Student: How does a small helical binder hold on to a surface where greasy side chains lie among flexible, positively charged lysines? That is the problem at this site on a bacterial isoprenyl transferase.

The target sequence is: MSNEKELRIERLKEEFFRLGNVPRHVAIIMDGNGRWAKARGLSVKEGHSAGVKAAKAVVKLAREAGVEVLTLYTFSVQNWKRPQFEIGALMKLLSDSAFGEVDELVREGVKVRVSGDLAGLPFAQRKALNMVISRTSAGDKLVLNLALNYGAREEILRATRRIAERASKGELTPKDIDESLFDENLYTAGLPDPDLLIRTSGELRVSNFLLWQIAYAEFYISELLWPDFDSEEFYRALVEFGKRDRRFGGREE

The starting minibinder, 91 residues long, is: SLDLKTVDTVLTFEVTSFTAEYDLLEGASEEELKEVIKENKKLLKKLKALLKLYEKEEGKENEDYQGWQKTKDELKVILDELIAMYEEVRS

The predicted pose of the binder on its target:
Amino acid sequence: MSNEKELRIERLKEEFFRLGNVPRHVAIIMDGNGRWAKARGLSVKEGHSAGVKAAKAVVKLAREAGVEVLTLYTFSVQNWKRPQFEIGALMKLLSDSAFGEVDELVREGVKVRVSGDLAGLPFAQRKALNMVISRTSAGDKLVLNLALNYGAREEILRATRRIAERASKGELTPKDIDESLFDENLYTAGLPDPDLLIRTSGELRVSNFLLWQIAYAEFYISELLWPDFDSEEFYRALVEFGKRDRRFGGREE
Amino acid sequence: SLDLKTVDTVLTFEVTSFTAEYDLLEGASEEELKEVIKENKKLLKKLKALLKLYEKEEGKENEDYQGWQKTKDELKVILDELIAMYEEVRS
């Protein structure tokens, strides 16, 4: 890392902490692993490996910045049948270091949870993920919420069916259905809604991600491909967020 | 010599790693295919041993026994596919 880059990062950190507006929940659509690899003559597997390294780095950055929840969008139900290669690469990287990587997450105070349909994953993969969730359950510094086999439209339908089932059993009435009850039936139950949504690869789209939860989120669109997303870009996003969230609107004294 | 929980945990990550590698396999050489076939067979042997241990200690109705049985069937399908790929590369 160049000396000029280190100085830019320190200035961004100083600005971020001076603004004092820390997003509680940062949600990221990690886009561009394939394009990154193709541009370099690398395999798709190498692109996803680089993407996982960037994700691991951002987990540390989020914890250091004081973020409470980090949601990473890795898979969707739309990708399940077609990008088998991409799903396999991510599962391998999550699994290869289970003894070392899981222990590091525990040491760092990271609590892992998943938004998505775990039952749709192969048995051994589901079992490995459940072990990670269980082993990290005492984490108190950051919730890492992994969107795996996830789609927001499917999530809303699932919540709707769950509420309808309870109503059919007489456990609630239509008048009981409000935002709080709906929130409780989403994968993200118990988490604050995202304050900041980041998407890489220059794409201004939500792509079936957290449709209910992002209703009031600030958006940051990065031109970088996901493997190039680093501490400089992360703090640029946080600084941009801090400038937009001027809650007092009035005169500063 | 290892208990059921330990053998299950190790095999969980080994099978997860192997199936992920298989999903990523493309343009493999004859030698690479031989190595992947060898690993598949090794996992099948370990999985058969694990299933016997589950049957003895938990019974065939155990959900993990049933999940591992399905996984064994899947690994057999993968092995057949790998052997077919290997024979094609050799011809």
């Amino acid at each position: 890392m160049s000396n000029e880059k280190e100085l830019r990062i320190e200035r961004l950190k100083e600005e971020f902490f001076r603004l004092g507006n820390v997003p509680r929940h940062v949600a990221i659509i990690m886009d561009g692993n394939g394009r990154w690899a193709k541009a370099r003559g690398l395999s798709v597997k190498e692109g996803h490996s680089a993407g996982v390294k960037a994700a691991k780095a951002v987990v540390k950055l989020a914890r250091e910045a004081g973020v409470e929840v980090l949601t990473l969008y890795t898979f969707s139900v739309q990708n399940w049948k077609r990008p088998q290669f991409e799903i396999g690469a991510l599962m391998k990287l999550l699994s290869d270091s289970a003894f070392g990587e899981v222990d590091e997450l525990v040491r760092e105070g990271v609590k892992v949870r998943v938004s998505g349909d775990l039952a749709g994953l192969p048995f051994a993969q589901r079992k490995a993920l459940n072990m990670v969730i269980s082993r990290t359950s005492a984490g108190d510094k950051l919730v890492l919420n992994l969107a795996l086999n996830y789609g927001a439209r499917e999530e809303i339908l699932r919540a709707t069916r769950r509420i309808a089932e309870r109503a059919s059993k007489g456990e609630l009435t239509p008048k009981d259905i409000d935002e709080s009850l709906f929130d409780e039936n989403l994968y993200t139950a118990g988490l604050p809604d995202p304050d900041l949504l980041i998407r890489t690869s220059g794409e201004l789209r939500v792509s079936n991600f957290l449709l209910w939860q992002i209703a009031y989120a600030e958006f940051y669109i990065s031109e970088l491909l996901w493997p190039d997303f680093d501490s400089e870009e992360f703090y640029r996003a946080l600084v941009e967020f801090g400038k937009r969230d001027r809650r007092f609107g009035g005169r500063e004294e | 010599s290892l208990d059921l929980k330990t053998v299950d945990t190790v095999l969980t990550f080994e099978v997860t790693s192997f199936t992920a590698e298989y999903d990523l396999l493309e343009g493999a050489s004859e030698e690479e295919l031989k190595e992947v076939i060898k690993e598949n067979k090794k996992l099948l042997k370990k999985l058969k041993a694990l299933l016997k241990l589950y049957e003895k200690e938990e019974g065939k109705e155990n959900e993990d026994y049933q999940g591992w049985q399905k996984t064994k069937d899947e690994l057999k399908v993968i092995l057949d596919e790998l052997i077919a790929m290997y024979e094609e590369v050799r011809s």

Tutor: It has to cover nonpolar surface while leaving charges paired or in water. The binder's first helix lays Thr12, Phe13 and Thr16 against the target around Ala124 and Ala128, while its Asp8 pairs with target Lys127, and its Glu21 with target Lys45 and Lys92. From the third helix, Asp64 and Trp68 meet target Phe123. All structures and outcomes here are computed predictions, untested by experiment. Each trial is compared with the template, meaning the best design so far.

Student: The first trial is the binder mutation Trp68Phe. How does it fare?

Tutor: It ranks far lower, so Trp68 stays. The tryptophan rests against target Phe123 and Ala124, whereas with phenylalanine the binder cannot be placed reliably. The smaller ring may cover too little of that patch, but there are no trustworthy new contacts to check this against.

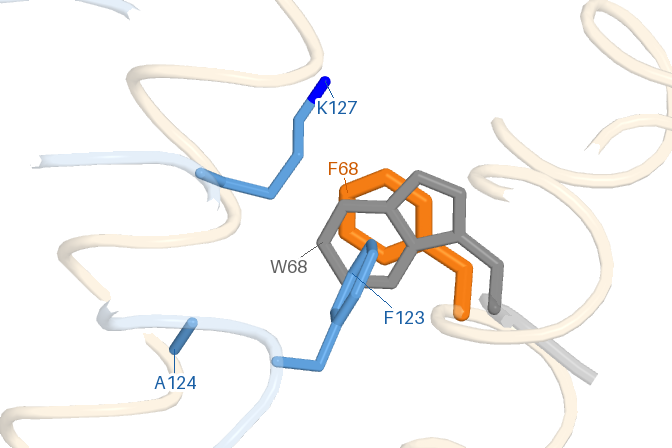
Trp68Phe, with the old side chain in gray, the new one in orange, and target Phe123, Ala124 and Lys127 in blue. Here and below, any dashes link polar atoms that lie close in one sampled model; the description keeps to bonds found in a majority of the models.

Student: What about Thr9Leu together with Glu21Leu?

Tutor: The calculation disfavors the pair, and neither is kept. On the first helix, Leu9 retains threonine's contact with target Met131 and adds Phe99. Leu21, however, gives up the salt bridges to target Lys45 and Lys92 and finds no lasting partner. Losing the charge pairing may outweigh the added nonpolar contact, though the trial does not separate the mutations.

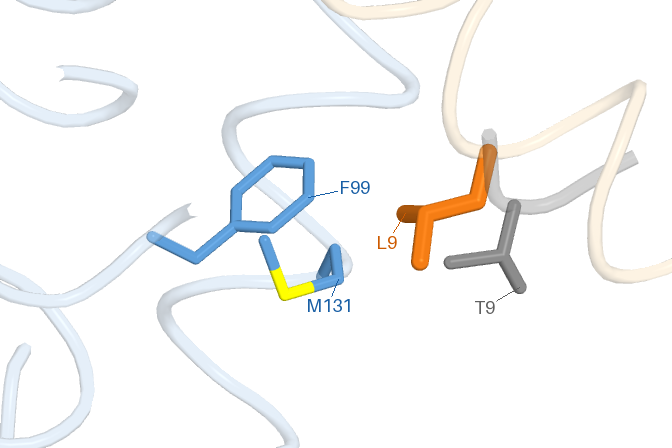
Thr9Leu, shown with target Phe99 and Met131.

Student: And Asp23Phe with Tyr54Gln?

Tutor: That gives a far poorer predicted binder, and the template is unchanged. Asp23 only grazes target Gln84 and Phe85, while Phe23 settles against Gln84 and Gly88. On the second helix, Gln54 loses tyrosine's faint contact with target Lys127. Despite some new packing elsewhere, binder Thr16 loses its hydrogen bond to target Ala124, and Glu21 its salt bridge to Lys45. Perhaps the bulky ring shifts the first helix, but either mutation could be responsible.

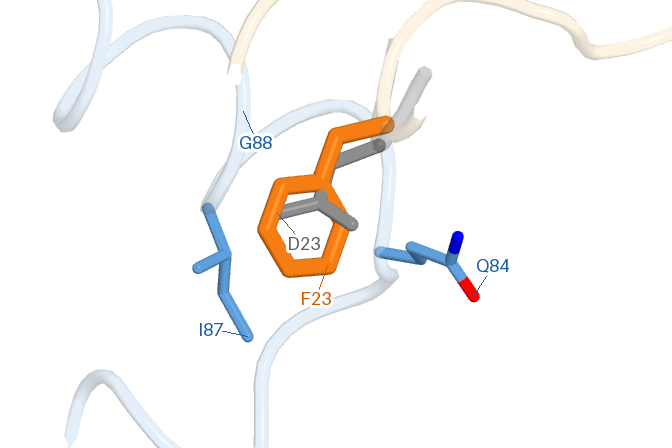
Asp23Phe, shown with target Gln84, Ile87 and Gly88.

Student: What does Ala20Thr do?

Tutor: It ranks higher and becomes the template. Alanine, on the first helix, touches target Gly88 and Lys92, and threonine keeps only Gly88, so the contacts do not explain the gain. One possibility is that a somewhat larger residue better fills the space beside a glycine, which has no side chain.

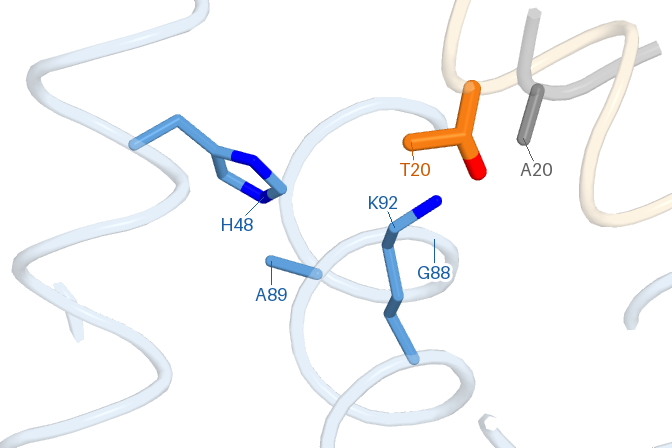
Ala20Thr, shown with target His48, Gly88, Ala89 and Lys92.

Student: How does Asp23Asn compare?

Tutor: It ranks about the same and is not adopted. Aspartate brushes target Trp80, Lys81, Gln84 and Phe85, and asparagine brushes just Gln84 and Phe85. Elsewhere, binder Phe13 gains contact with target Ala98, while Thr19 loses a hydrogen bond to target Gln125. With position 23 so loosely engaged, its charge seems to matter little.

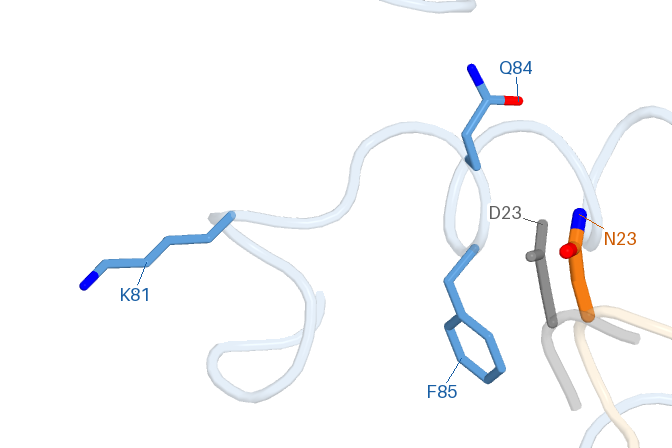
Asp23Asn, shown with target Lys81, Gln84 and Phe85.

Student: What happens with Thr16Val and Asp23Asn together?

Tutor: The calculation favors this combination, and both mutations enter the template. Valine has roughly threonine's shape, with a methyl replacing the hydroxyl. It still lies against target Met91 and Gln125, and trades a hydrogen bond to the Ala124 backbone for packing against that residue. Asn23 now meets target Trp80 and Arg82 and hydrogen bonds to the Arg82 backbone.

Since Asp23Asn alone makes no real difference, the gain appears to need Val16, plausibly because a nonpolar group suits those neighbors. Whether valine would do as well without Asn23 is unknown.

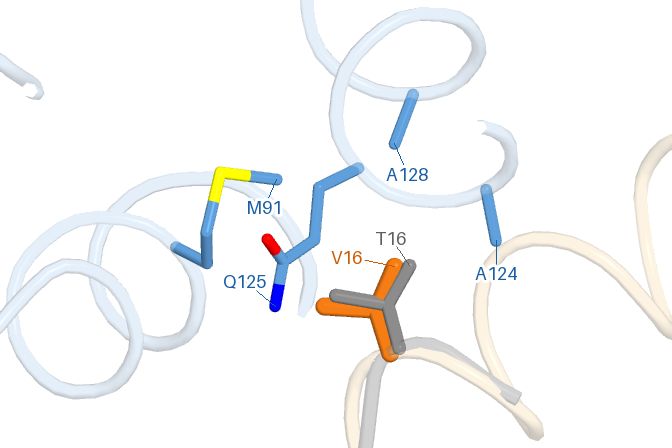
Thr16Val, shown with target Met91, Ala124, Gln125 and Ala128.

Student: Where does Thr9Ile with Trp68Glu rank?

Tutor: Far lower, so both are discarded. In the template, Thr9 touches target Phe99 and Met131, and Trp68 covers target Phe123 and Ala124. The variant has no dependable placement on the target. A carboxylate is a poor match for a nonpolar patch, and the similar result with Trp68Phe points toward position 68, although Ile9 may contribute.

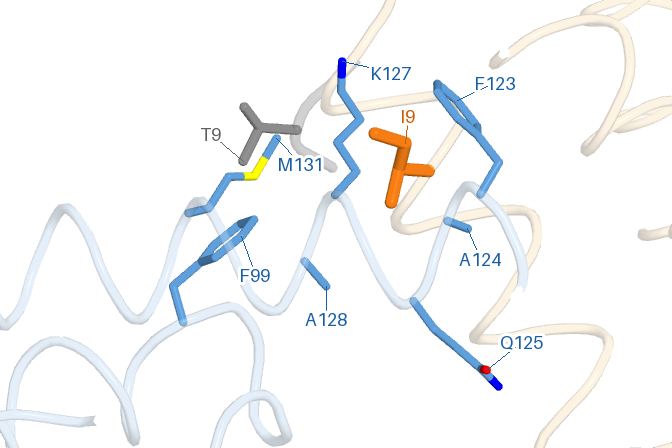
Thr9Ile, with the variant laid onto the template's pose near target residues including Phe99, Ala128 and Met131.

Student: What about Val16Leu?

Tutor: Leucine makes a poorer predicted binder, and valine remains. The contacts with target Met91 and Gln125 persist, but the one with Ala124 disappears, while binder Trp68 picks up target Lys127. Both side chains are nonpolar, so shape is the likely issue: valine branches close to the backbone and may fit where the longer leucine cannot.

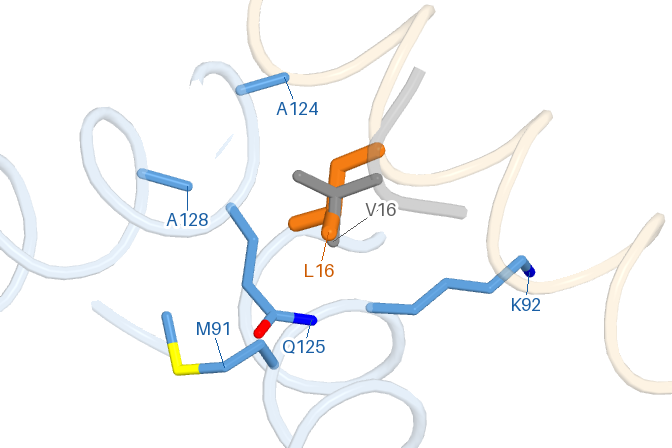
Val16Leu, shown with target Met91, Lys92, Ala124, Gln125 and Ala128.

Student: How does Phe13Trp fare?

Tutor: It is favored by the calculation and joins the template. On the first helix, both rings contact target Ser95, Ala128 and Val132, but tryptophan reaches Met91 and leaves Phe99 and Met131. Binder Thr9 also loses Phe99. The larger indole may fit better toward Met91, whose flexible, sulfur-containing side chain is a good partner for aromatic rings.

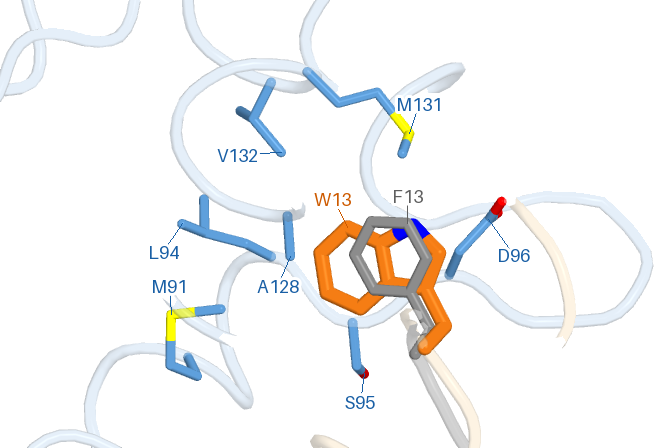
Phe13Trp, among target residues including Met91, Ser95, Ala128, Met131 and Val132.

Student: And Tyr22His?

Tutor: That ranks lower, so the template keeps Tyr22. Near the end of the first helix, tyrosine lies against Lys81 and Arg82 in a target loop, whereas histidine makes no persistent contact. A broad aromatic ring can rest along the long side chains of lysine and arginine, and the smaller, more polar imidazole probably does this less well.

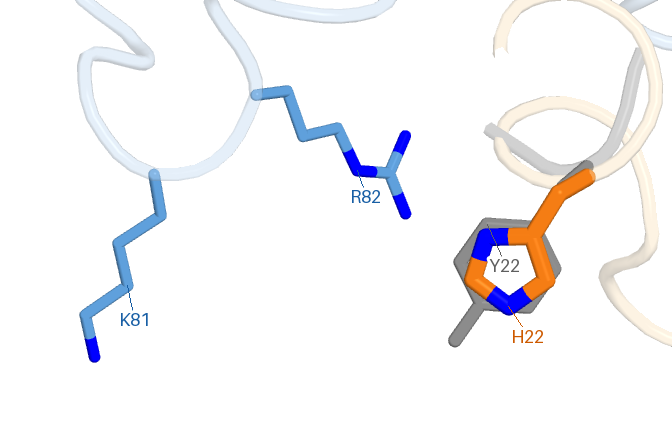
Tyr22His, shown with target Lys81 and Arg82.

Student: What comes of Thr71Leu with Met85Ile?

Tutor: The pair is disfavored and dropped. Both sit on the third helix, at the fringe of the interface. Position 71 only skims target Phe123 with either residue, and Ile85 loses methionine's slight contact with target Lys81. Packing also disappears between binder Asp8, Asn23 and Asp64 and target Lys127, Phe85 and Phe123, respectively. That suggests a wider shift in fit, which cannot be assigned to either mutation.

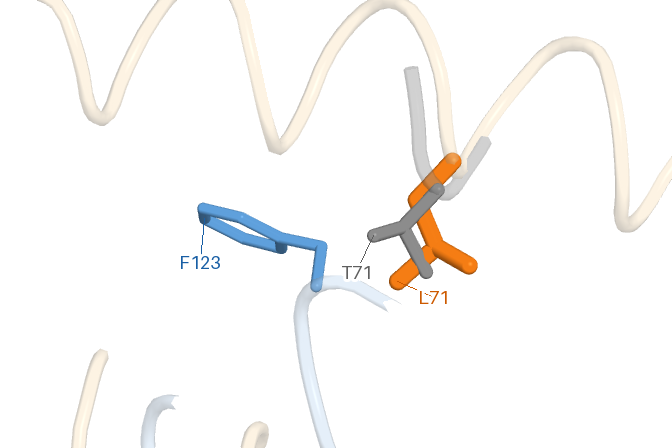
Thr71Leu, shown with target Phe123.

Student: How about Thr20Ile with Glu63Asp?

Tutor: The ranking is essentially level, and neither is carried forward. Ile20 adds target Met91 and Lys92 to threonine's contact with Gly88, but binder Trp13 loses Met91. On the third helix, Asp63 lacks glutamate's glancing contact with target Phe123. Gains and losses may cancel, with positions 13 and 20 perhaps competing for the same methionine.

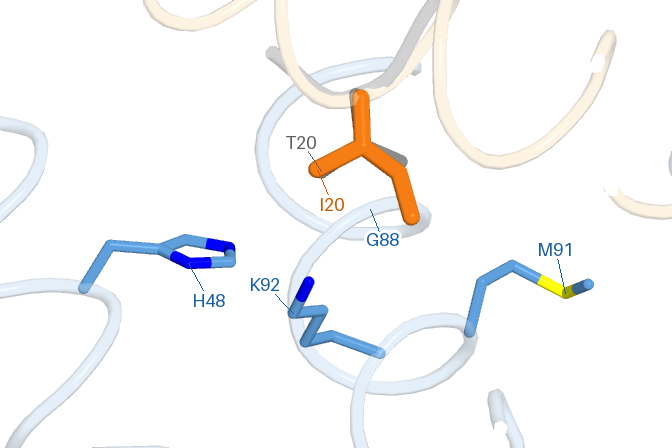
Thr20Ile, shown with target His48, Gly88, Met91 and Lys92.

Student: What do Trp13Leu and Val16Ala do together?

Tutor: They are strongly disfavored, and the template stands. Leu13 touches target Phe99 and Met131 in place of Met91, Ser95, Ala128 and Val132. Ala16 keeps target Ala124 and Gln125 but no longer reaches Met91. Binder Glu21 regains its salt bridge to target Lys92, without rescuing the design. Shrinking both side chains probably leaves the center of the interface underfilled, though their separate shares are unknown.

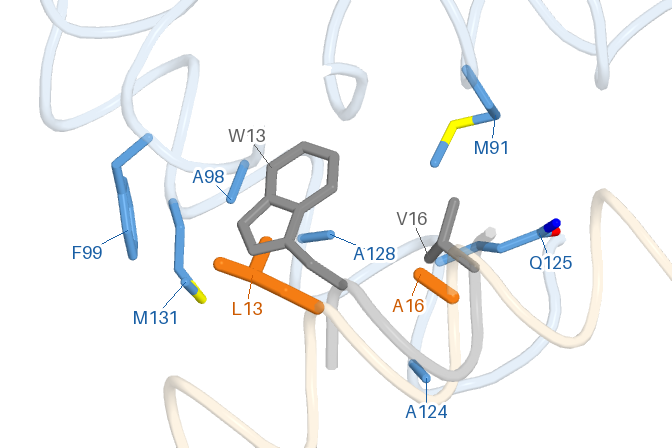
Trp13Leu and Val16Ala, among target residues including Met91, Phe99, Ala124, Gln125 and Met131.

Student: What is the result of Gly67Glu?

Tutor: The calculation has no clear preference, so Gly67 stays. Glycine, on the third helix, hardly reaches target Phe123, while glutamate leans on it and forms a salt bridge with target Arg126. Meanwhile, binder Asp8 loses its packing against target Lys127. Salt bridges near solvent often yield little, because both charges are already well hydrated, and that may apply here.

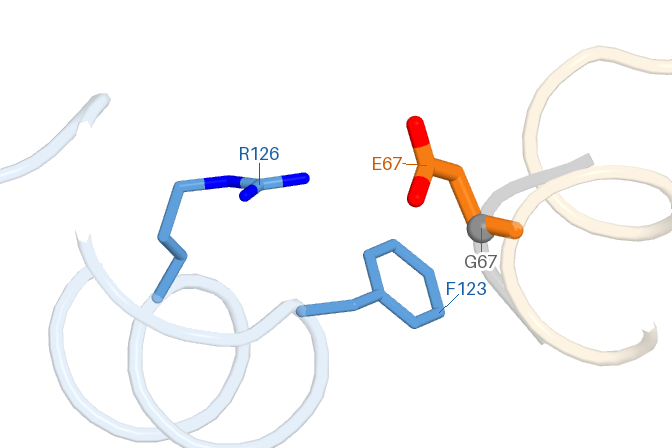
Gly67Glu, shown with target Phe123 and Arg126.

Student: And Leu25Glu?

Tutor: It gives a poorer predicted binder and is not kept. Leu25, in the loop after the first helix, hydrogen bonds through its backbone to target Lys81. Glu25 loses that bond and merely grazes target Val44. Binder Leu24 also loses target His48, although Glu21 gains packing against Lys45. Glutamate has the same backbone atoms as leucine, so the side chain presumably acts by changing how the loop sits.

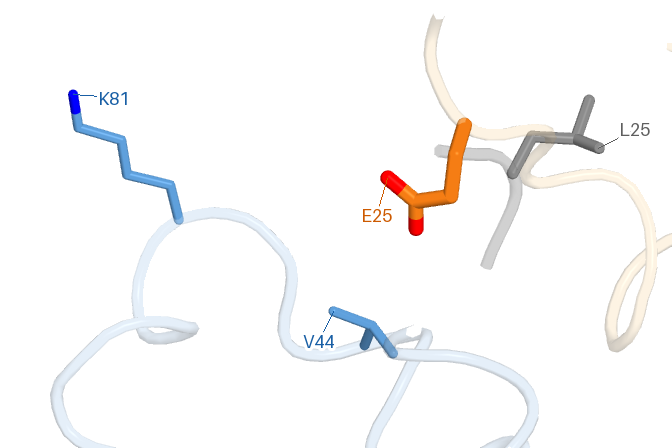
Leu25Glu, shown with target Val44 and Lys81.

Student: Which design comes out best overall?

Tutor: The template carrying Phe13Trp, Thr16Val, Ala20Thr and Asp23Asn, all on the first helix. It ranks far higher than the start, and its interface is predicted with confidence.

Its sequence is: SLDLKTVDTVLTWEVVSFTTEYNLLEGASEEELKEVIKENKKLLKKLKALLKLYEKEEGKENEDYQGWQKTKDELKVILDELIAMYEEVRS

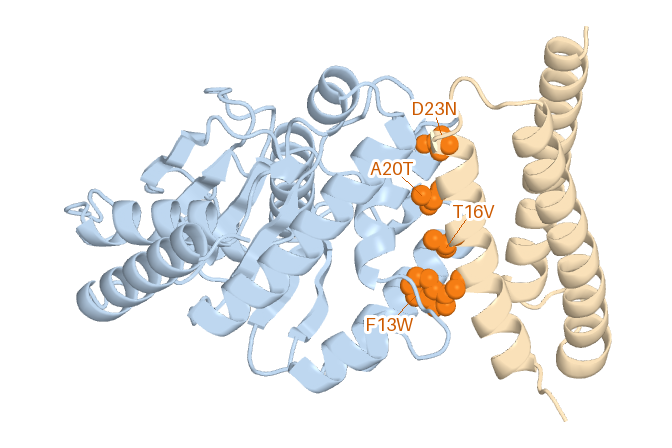
The whole final complex, with the target in pale blue, the binder in pale orange, and side chains that differ from the start as orange spheres.

Student: So what does this target want from a binder?

Tutor: The predictions favor a closely fitted nonpolar center on the first helix. That means a large aromatic, tryptophan, at binder position 13 against target Met91, Ala128 and Val132, and a compact valine at 16 against Met91 and Ala124. At 20, facing target Gly88, threonine is preferred to alanine. On the third helix, they favor tryptophan at 68 over target Phe123 and Ala124.

At the target loop from Trp80 to Arg82, the favored arrangement has an aromatic Tyr22, a hydrogen-bonding Asn23 alongside Val16, and Leu25 with its backbone bond intact. Acidic binder residues answer the surrounding charges: Asp8 and Asp64 pair with target Lys127, Glu21 with Lys45, and Glu81 with Arg82, though no trial isolates their value.

The predictions argue against a smaller ring at 22 or 68, leucine at 16, glutamate at 25, and shrinking 13 and 16 together. Paired mutations also cast doubt on leucine at 21, phenylalanine at 23 and glutamate at 68. Extra contacts at the rim, such as those of Glu67, need not improve predicted binding.